Side-chain substitutions in a minibinder against a mycobacterial VOC family protein

The target is a VOC family protein from Mycobacteriaceae, or possibly one domain of it: MTGEALWISSVTISAPDPRALAAFYQRLLGWTVTASEGPRPGESVEAGWAQLRAPDGAAGLTTINIEYEKHFIRPTWPSSPGTQHITVHMDLPTTDIDAAERHAIEAGAVTAQFQPQDGVRVMIDPAGHPFCLFQT

The starting design is an 86-residue minibinder: KLTFGYDVDFDSDKEATVLFEKDDIKIYLVKVDGKYFLVHRFDLNGEDMKWAYKIDKETYEAEPVEKNTDEGKELFEEFIKIIDNQ

Co-folded model of the target and the binder:
């Protein structure tokens, strides 16, 4: 690394209710909601933002931000012309994909119907974002 | 395949049952207008948070209920009325 190399410190997810979605990811990942704010005066009651951070020593990405999008359109899975498709998604490794799926459901996700890839289980978060569990 | 709520039927409309409960999280199956919904409800630092999925018991499809539409807002009000009256 030269000393001016850029790096990724976080990812930001759009949501229609950021603080509710943050609670899902806190339960899914075991991460801590480290900051949040509710709506400003005049905003929808669902407005605001939240930040989650992984515990010290976690592998991979360690910060997720969730921000309000007043024009949020639920992504479709599988994609189709004329609808909002996903552009980025999260991949969560697991050594027991069936147990991980149950955990995700209990945290607030559902399993997608369309499952095109062996060793992967596509899940849908409460805002409608697809994410993947993958068997390692 | 998980059957979480997909294998439960109600004889009457506007009925709810608890499918899962742990700590501050409750997951309900709710029937409204002949349709079934998974309704998640939990406390976040004193706030009553909720989300829901409309489910299809034939296909096992689930899609989020939109909170910010008139239809979704009405559905969430109906869910809570049914749940609280059970």
């Amino acid at each position: 690394m030269t000393g001016e190399a850029l790096w990724i410190s976080s990812v930001t997810i759009s949501a229609p209710d950021p603080r509710a979605l943050a609670a899902f990811y806190q339960r899914l990942l075991g991460w801590t909601v480290t900051a949040s704010e509710g709506p400003r005066p005049g905003e929808s009651v669902e407005a605001g933002w939240a930040q989650l951070r992984a515990p010290d020593g976690a592998a991979g990405l360690t910060t997720i931000n969730i921000e309000y999008e007043k024009h949020f359109i639920r992504p479709t899975w599988p994609s189709s012309p004329g609808t909002q498709h996903i552009t980025v998604h999260m991949d969560l490794p697991t050594t027991d994909i069936d147990a991980a799926e149950r955990h995700a459901i209990e945290a607030g996700a559902v399993t997608a119907q369309f499952q095109p890839q062996d060793g992967v289980r596509v899940m849908i978060d409460p805002a409608g974002h697809p994410f993947c569990l993958f068997q390692t | 395949k998980l059957t979480f709520g997909y294998d439960v039927d109600f004889d009457s409309d506007k009925e709810a049952t608890v499918l899962f409960e742990k700590d501050d999280i409750k997951i309900y199956l709710v029937k409204v207008d002949g349709k079934y919904f998974l309704v998640h409800r939990f406390d976040l630092n004193g706030e009553d948070m909720k989300w829901a999925y409309k489910i299809d018991k034939e296909t096992y499809e689930a899609e989020p209920v939109e909170k910010n539409t008139d239809e979704g807002k009405e559905l969430f009000e109906e869910f809570i009325k049914i749940i609280d009256n059970q």

The site on the target includes the helical residues Arg19, Ala20, Ala23, Arg27, Ile105 and Glu106, along with the loop residues Asp17, Arg74, Gly108, Val110, Gln113 and Pro126. It thus mixes nonpolar surface with charged side chains, and the binder meets it with strands and their connecting loops. Every structure and outcome described here is computed, and none has been confirmed by experiment. All substitutions are made in the binder.

Trial 1. P64R replaces a proline in the binder's fifth strand that rests against target Arg74 and Gly128. As long as P64R is included, the binder is predicted to underperform the starting design. The variant cannot be placed reliably on the target. Charge repulsion from Arg74 may contribute, as may the loss of proline's compact, rigid ring.

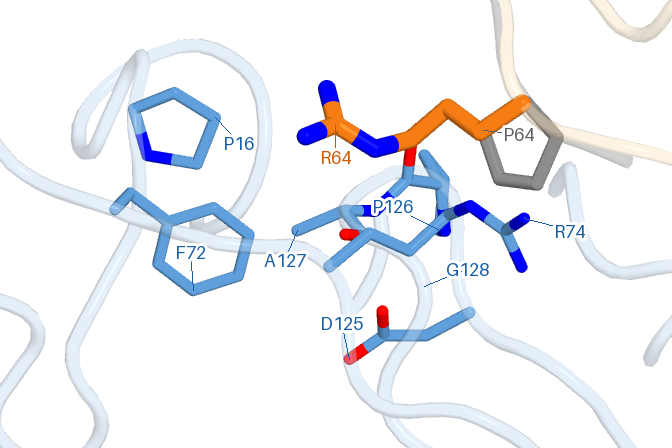
P64R, overlaid on the earlier design's pose near target Arg74 and Gly128, with the old side chain gray, the new one orange and target residues blue. Only one of the repeated predictions is pictured each time, with dashes for its possible hydrogen bonds; only those that persist from model to model count as bonds in the text.

Trial 2. P64I puts a branched hydrocarbon at the same position beside target Arg74 and Gly128. Compared with the starting design, its predicted binding is worse, and its placement is again uncertain. Isoleucine is uncharged, so repulsion cannot explain both results. Proline's shape or its restraint of the backbone is a likelier common factor.

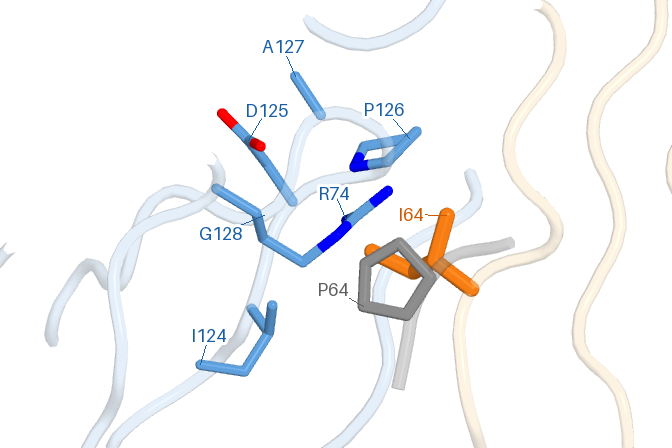
P64I beside target Arg74, Pro126 and Gly128.

Trial 3. H40N exchanges a third-strand histidine, which lies against target Gly108, for a smaller amide. With H40N, the starting design is expected to be roughly matched as a binder. Asn40 only grazes Gly108, while binder Phe42 gains contact with target Arg27. The histidine ring appears dispensable, but the substitution is not kept.

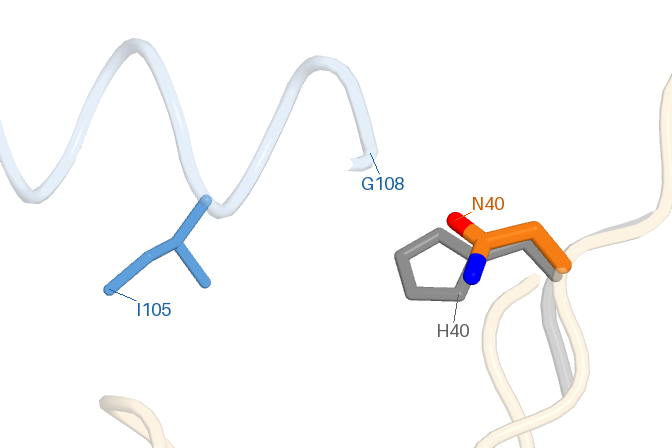
H40N near target Ile105 and Gly108.

Trial 4. E47Q removes the charge from a fourth-strand glutamate that forms a salt bridge with target Arg19. Placed in the starting design, it shifts predicted binding very unfavorably, and no dependable binding mode emerges. Glutamine is nearly the same size as glutamate, which suggests that the negative charge matters at this stage.

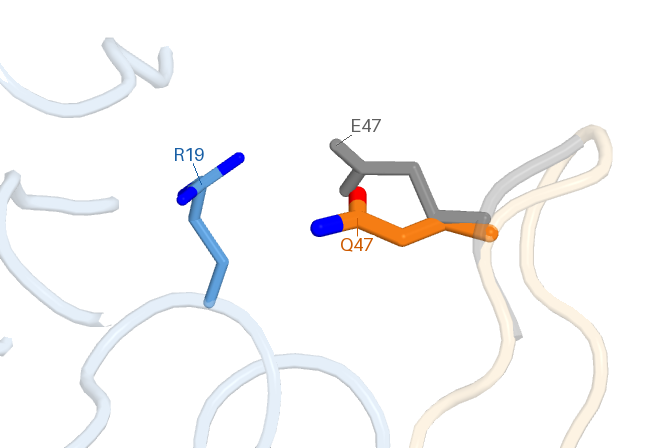
E47Q with target Arg19.

Trial 5. L38V shortens a third-strand leucine that just brushes target Val110. The prediction marks L38V as strongly affinity-reducing and leaves the binder's position unresolved. So faint a contact does not explain the result, although Leu38 might support neighboring binder side chains.

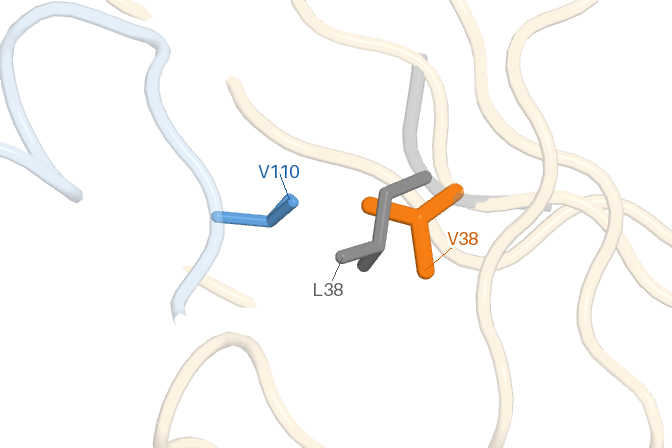
L38V near target Val110.

Trial 6. D24N/E47I/M49K alters a loop aspartate with no lasting target contact, the glutamate paired with target Arg19, and a fourth-strand methionine lying against target Arg19 and Ala20. When these are applied, binding should weaken greatly according to the prediction, which yields no trustworthy complex. Removing an acid and adding a base near Arg19 is plausibly unfavorable, but the three effects cannot be separated.

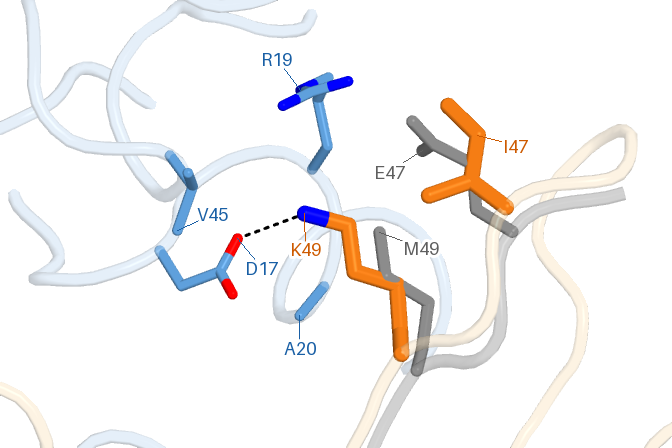
M49K and E47I near target Asp17, Arg19 and Ala20.

Trial 7. T59Q lengthens a loop threonine that makes only glancing contact with target Gln113. With T59Q included, the binder is predicted to fall far behind the starting design. Its orientation on the target is uncertain, and the original contacts offer no clear explanation.

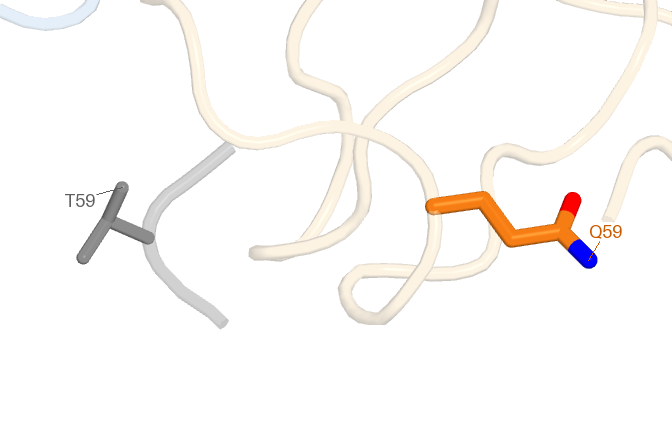
T59Q overlaid on the earlier design's pose, with no target residue close enough to draw.

Trial 8. Y53Q replaces a fourth-strand tyrosine that hydrogen-bonds to the backbone of target Gly108 and leans on target Val110. Against the starting design, the variant's computed binding is judged much worse, with no reliable placement. Glutamine can form hydrogen bonds, but it probably lacks the reach and broad nonpolar face that let tyrosine serve both partners.

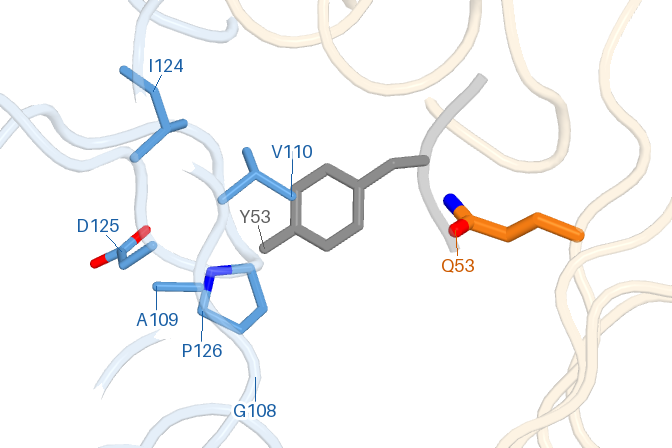
Y53Q overlaid on the earlier design's pose, near target Gly108, Val110 and Pro126.

Trial 9. I25D/L44Q/K67E changes a loop isoleucine touching target Arg27, a third-strand leucine touching target Arg19, and a loop lysine salt-bridged to target Asp17. With this combination, the starting design is expected to remain by far the better binder. The variant has no well-defined pose. Two nonpolar side chains become polar and an acid replaces the partner of Asp17, and any of these could be responsible.

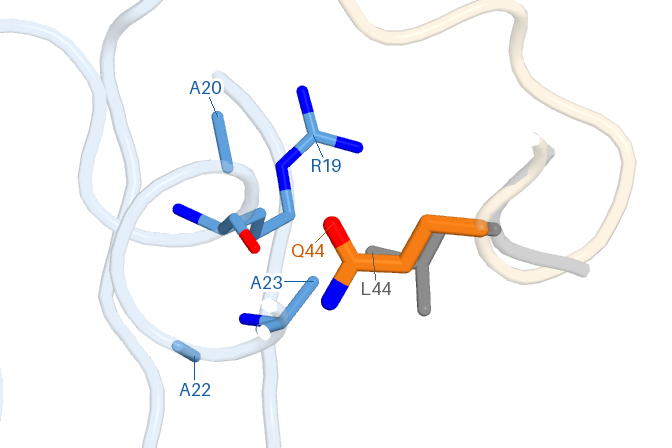
L44Q overlaid on the earlier design's pose, near target Arg19, Ala20 and Ala23.

Trial 10. F20Q/M49Y/E61N replaces a first-strand phenylalanine against target Glu106, the methionine against target Arg19 and Ala20, and a fifth-strand glutamate against target Gln113. Placed in the starting design, the set shifts predicted binding favorably and is carried forward in what becomes the best design so far. Gln20 hydrogen-bonds to the Glu106 backbone, Tyr49 extends the methionine's coverage to target Asp17, and Asn61 only skims Gln113. Binder Lys22 and Asp24 form salt bridges with target Glu106 and Arg27, respectively, while binder Trp51 trades target Phe24 and Gly108 for Pro16. Better polar pairing may underlie the gain, but no single substitution can be credited.

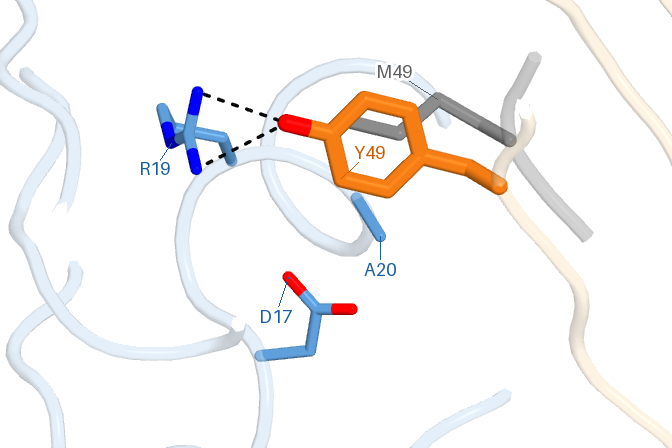
M49Y beside target Asp17, Arg19 and Ala20.

Trial 11. Y6L/I27F/K67G alters a loop tyrosine resting on target Ile105, a second-strand isoleucine in faint contact with target Ile105 and Glu106, and the lysine paired with target Asp17. Relative to the best design so far, the set is computed to be strongly affinity-reducing, and the complex is poorly defined. Reshaped packing around Ile105 and the loss of the lysine's charge are both possible causes.

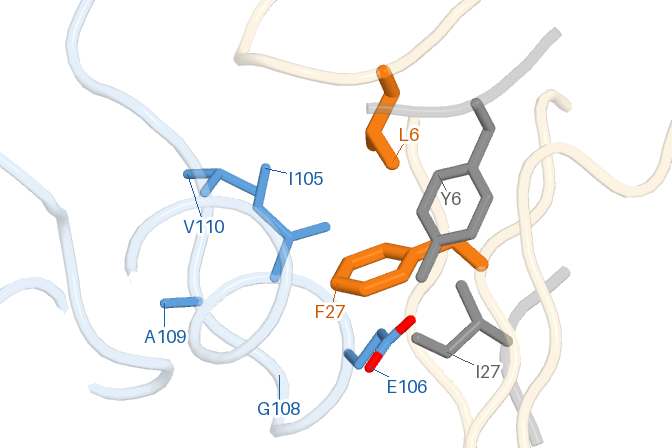
I27F and Y6L near target Ile105, Glu106 and Val110.

Trial 12. P64R is now made in the best design so far, where the proline touches target Arg74, Ala127 and Gly128. When it is applied, predicted binding weakens sharply, again without a credible pose. The substitutions of trial 10 apparently do nothing to accommodate a long, positive side chain here.

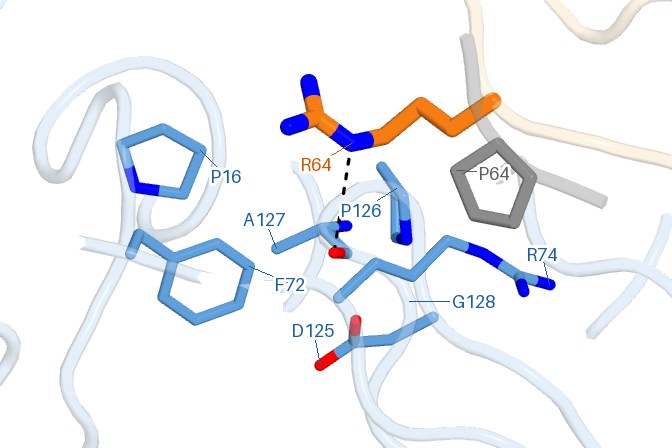
P64R near target Arg74, Ala127 and Gly128.

Trial 13. Q20L/Y49F/P64Y replaces the glutamine bonded to target Glu106, the tyrosine covering target Asp17, Arg19 and Ala20, and the proline beside target Arg74. As long as these are included, the binder is expected to trail the best design so far. Leu20 touches Glu106 without the hydrogen bond, Phe49 no longer reaches Asp17, and binder Asp24 loses its salt bridge to target Arg27. Tyr64 contacts target Pro126 and makes a backbone hydrogen bond with Arg74. These gains seem insufficient to offset the lost polar contacts or the loss of proline.

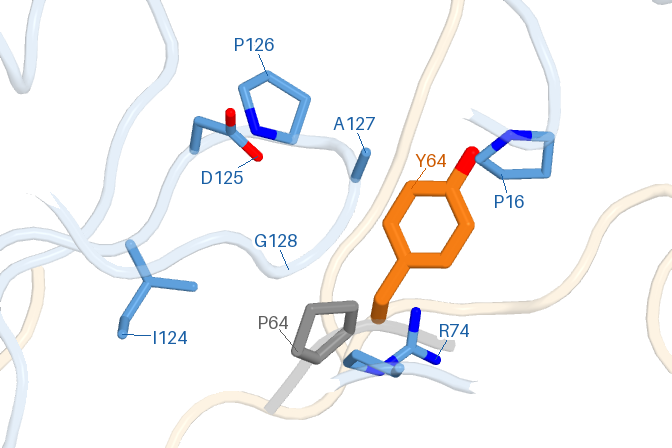
P64Y near target Arg74, Pro126 and Gly128.

Trial 14. I25L moves the branch point of the loop side chain that touches target Arg27. Against the best design so far, its predicted binding is much better, and it is retained. Leu25 keeps Arg27 and also reaches target Ala107. Nearby, binder Trp51 regains target Gly108 as His40 gives it up. Farther off, binder Leu44 meets target Ala20 and binder Tyr49 hydrogen-bonds to target Asp17. Leucine and isoleucine are isomers, so the benefit probably comes from shape, with the outer branch fitting better between Arg27 and Ala107.

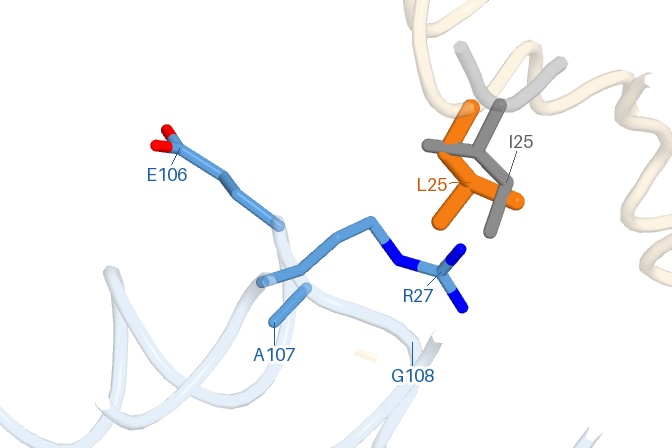
I25L beside target Arg27 and Ala107.

Trial 15. Q20M exchanges the amide bonded to the backbone of target Glu106 for a flexible thioether. With Q20M, the best design so far is predicted to be about equaled. Met20 makes only marginal contact with Glu106, and other contacts rearrange, with binder Tyr49 losing its hydrogen bond to target Asp17 but touching Arg19. The Gln20 hydrogen bond therefore seems nonessential, although the design continues with glutamine.

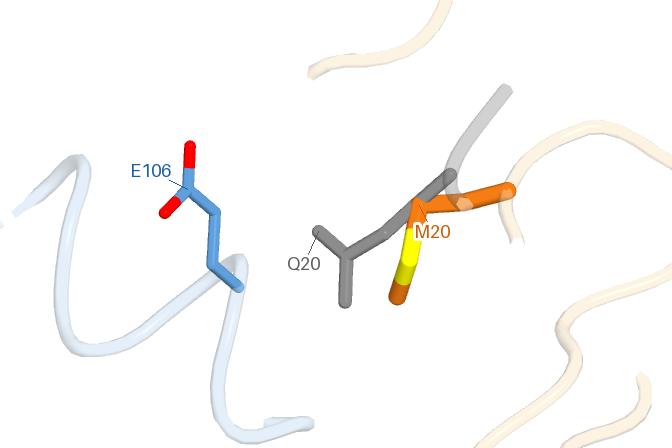
Q20M with target Glu106.

Trial 16. F4W/Q20V/L25H alters a loop phenylalanine that grazes target Ile105, the glutamine at target Glu106, and the leucine between target Arg27 and Ala107. Placed in the best design so far, the set shifts computed binding very unfavorably and gives no convincing pose. A polar ring may fit poorly where leucine sits well, but the bulkier tryptophan or shorter valine could also be at fault.

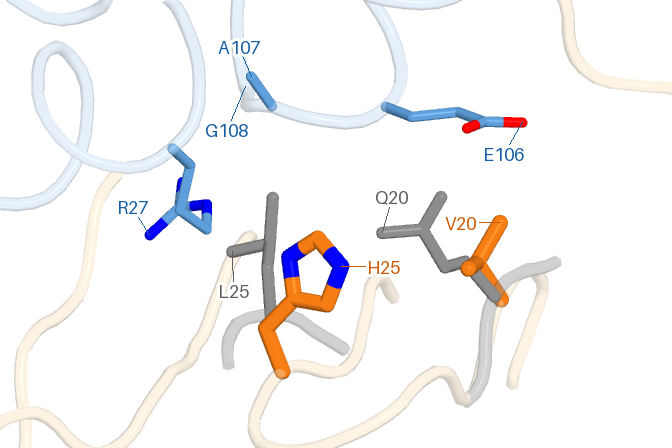
L25H and Q20V near target Arg27, Glu106 and Ala107.

Trial 17. L2V trims a leucine in the N-terminal loop that by now makes no persistent target contact. The prediction marks L2V as affinity-enhancing, and it joins the best design so far. Val2 also has no lasting contact. Binder Thr59 gains a backbone hydrogen bond with target Gln113, while binder Lys1 loses a salt bridge to target Glu101. The effect is presumably indirect, and the contacts do not establish its cause.

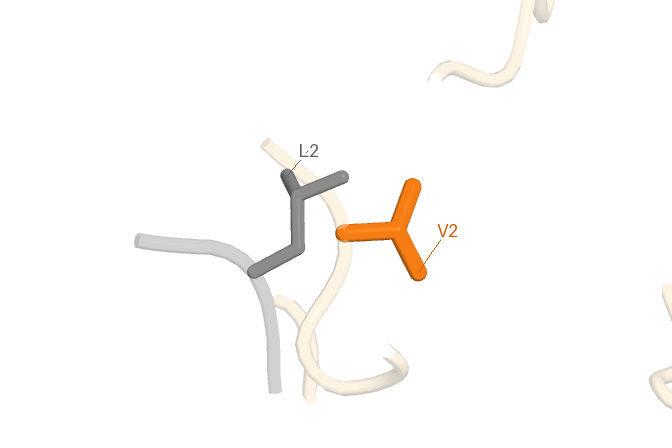
L2V, with no target residue close enough to draw.

Trial 18. P64L substitutes leucine for the proline, whose target partner is now Arg74. When P64L is applied, binding is expected to weaken greatly relative to the best design so far. Leu64 still touches Arg74, and binder Glu66 gains a salt bridge to it. However, binder Gly5 and Asp24 lose their backbone hydrogen bonds with target Arg102 and Arg27. These distant losses suggest that proline helps set how the whole binder sits.

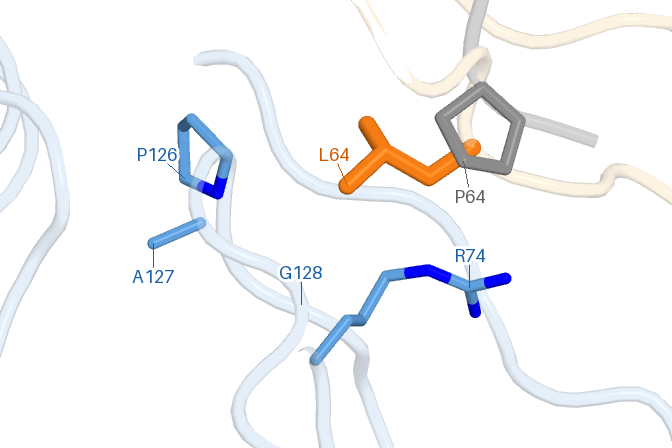
P64L beside target Arg74, Pro126 and Gly128.

Trial 19. F42Y adds a hydroxyl to a third-strand phenylalanine that covers target Ala20 and Ala23. With F42Y included, the binder is predicted to fall well short of the best design so far. The pose shifts, and Tyr42 leaves Ala20, touching Ala23 and target Arg27 and hydrogen-bonding to target Gln26. Binder Asp24 loses Arg27, and binder Leu44 loses Ala20. Satisfying the hydroxyl seems to cost a better overall fit.

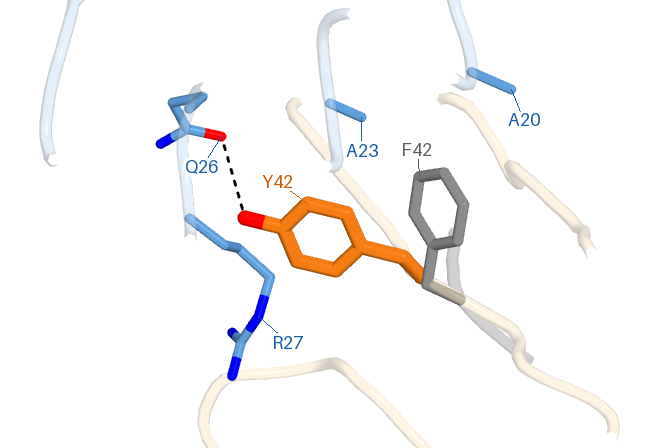
F42Y near target Ala20, Ala23, Gln26 and Arg27.

The best design overall is that of trial 17, which carries L2V/F20Q/I25L/M49Y/E61N: KVTFGYDVDFDSDKEATVLQEKDDLKIYLVKVDGKYFLVHRFDLNGEDYKWAYKIDKETYNAEPVEKNTDEGKELFEEFIKIIDNQ

Its interface is modelled with confidence, and its predicted binding is far better than that of the starting design.

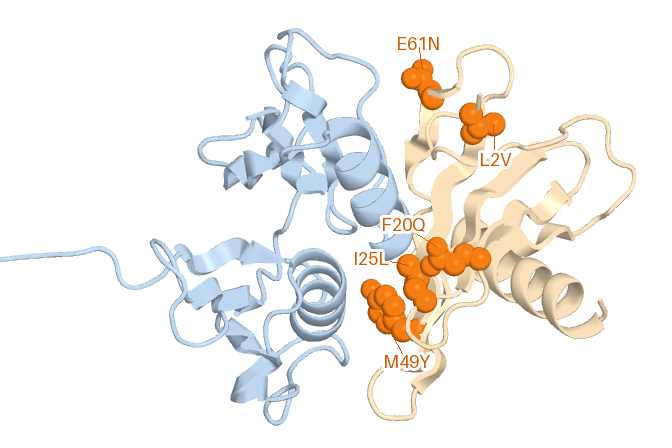
The final complex, with the target pale blue, the binder pale orange and the side chains that differ from the start as orange spheres.

The predictions favor a binder that covers the target's small and nonpolar residues with closely fitted side chains. Binder Phe42 and Leu44 lie over target Ala20, and binder Leu25 fits between target Arg27 and Ala107. Binder Trp51 covers target Gly108 and Pro126, while binder Tyr53 rests on target Val110 and hydrogen-bonds to target Arg74. Single substitutions give the firmest support for leucine at 25, phenylalanine at 42, tyrosine at 53 and proline at 64, where every replacement tried lowers predicted binding.

Around this packing, the favored design supplies polar partners: binder Tyr49 for target Asp17, binder Gln20 and Lys22 for target Glu106, and binder Asn61 for target Gln113. Backbone hydrogen bonds with target Arg27, Arg102 and Gln113 complete the interface. Binder positions 20 and 40 appear to tolerate some change. Glu47, Leu38 and Thr59 are best preserved on the evidence of the starting design, even though the Glu47 salt bridge is absent from the final interface, and valine is preferred to leucine at position 2.

The predictions argue against replacing Pro64, adding a hydroxyl at 42 or removing the ring at 53. Less directly, they also discourage polar side chains at 25 and 44 and the loss of Lys67, changes seen only in combination with others.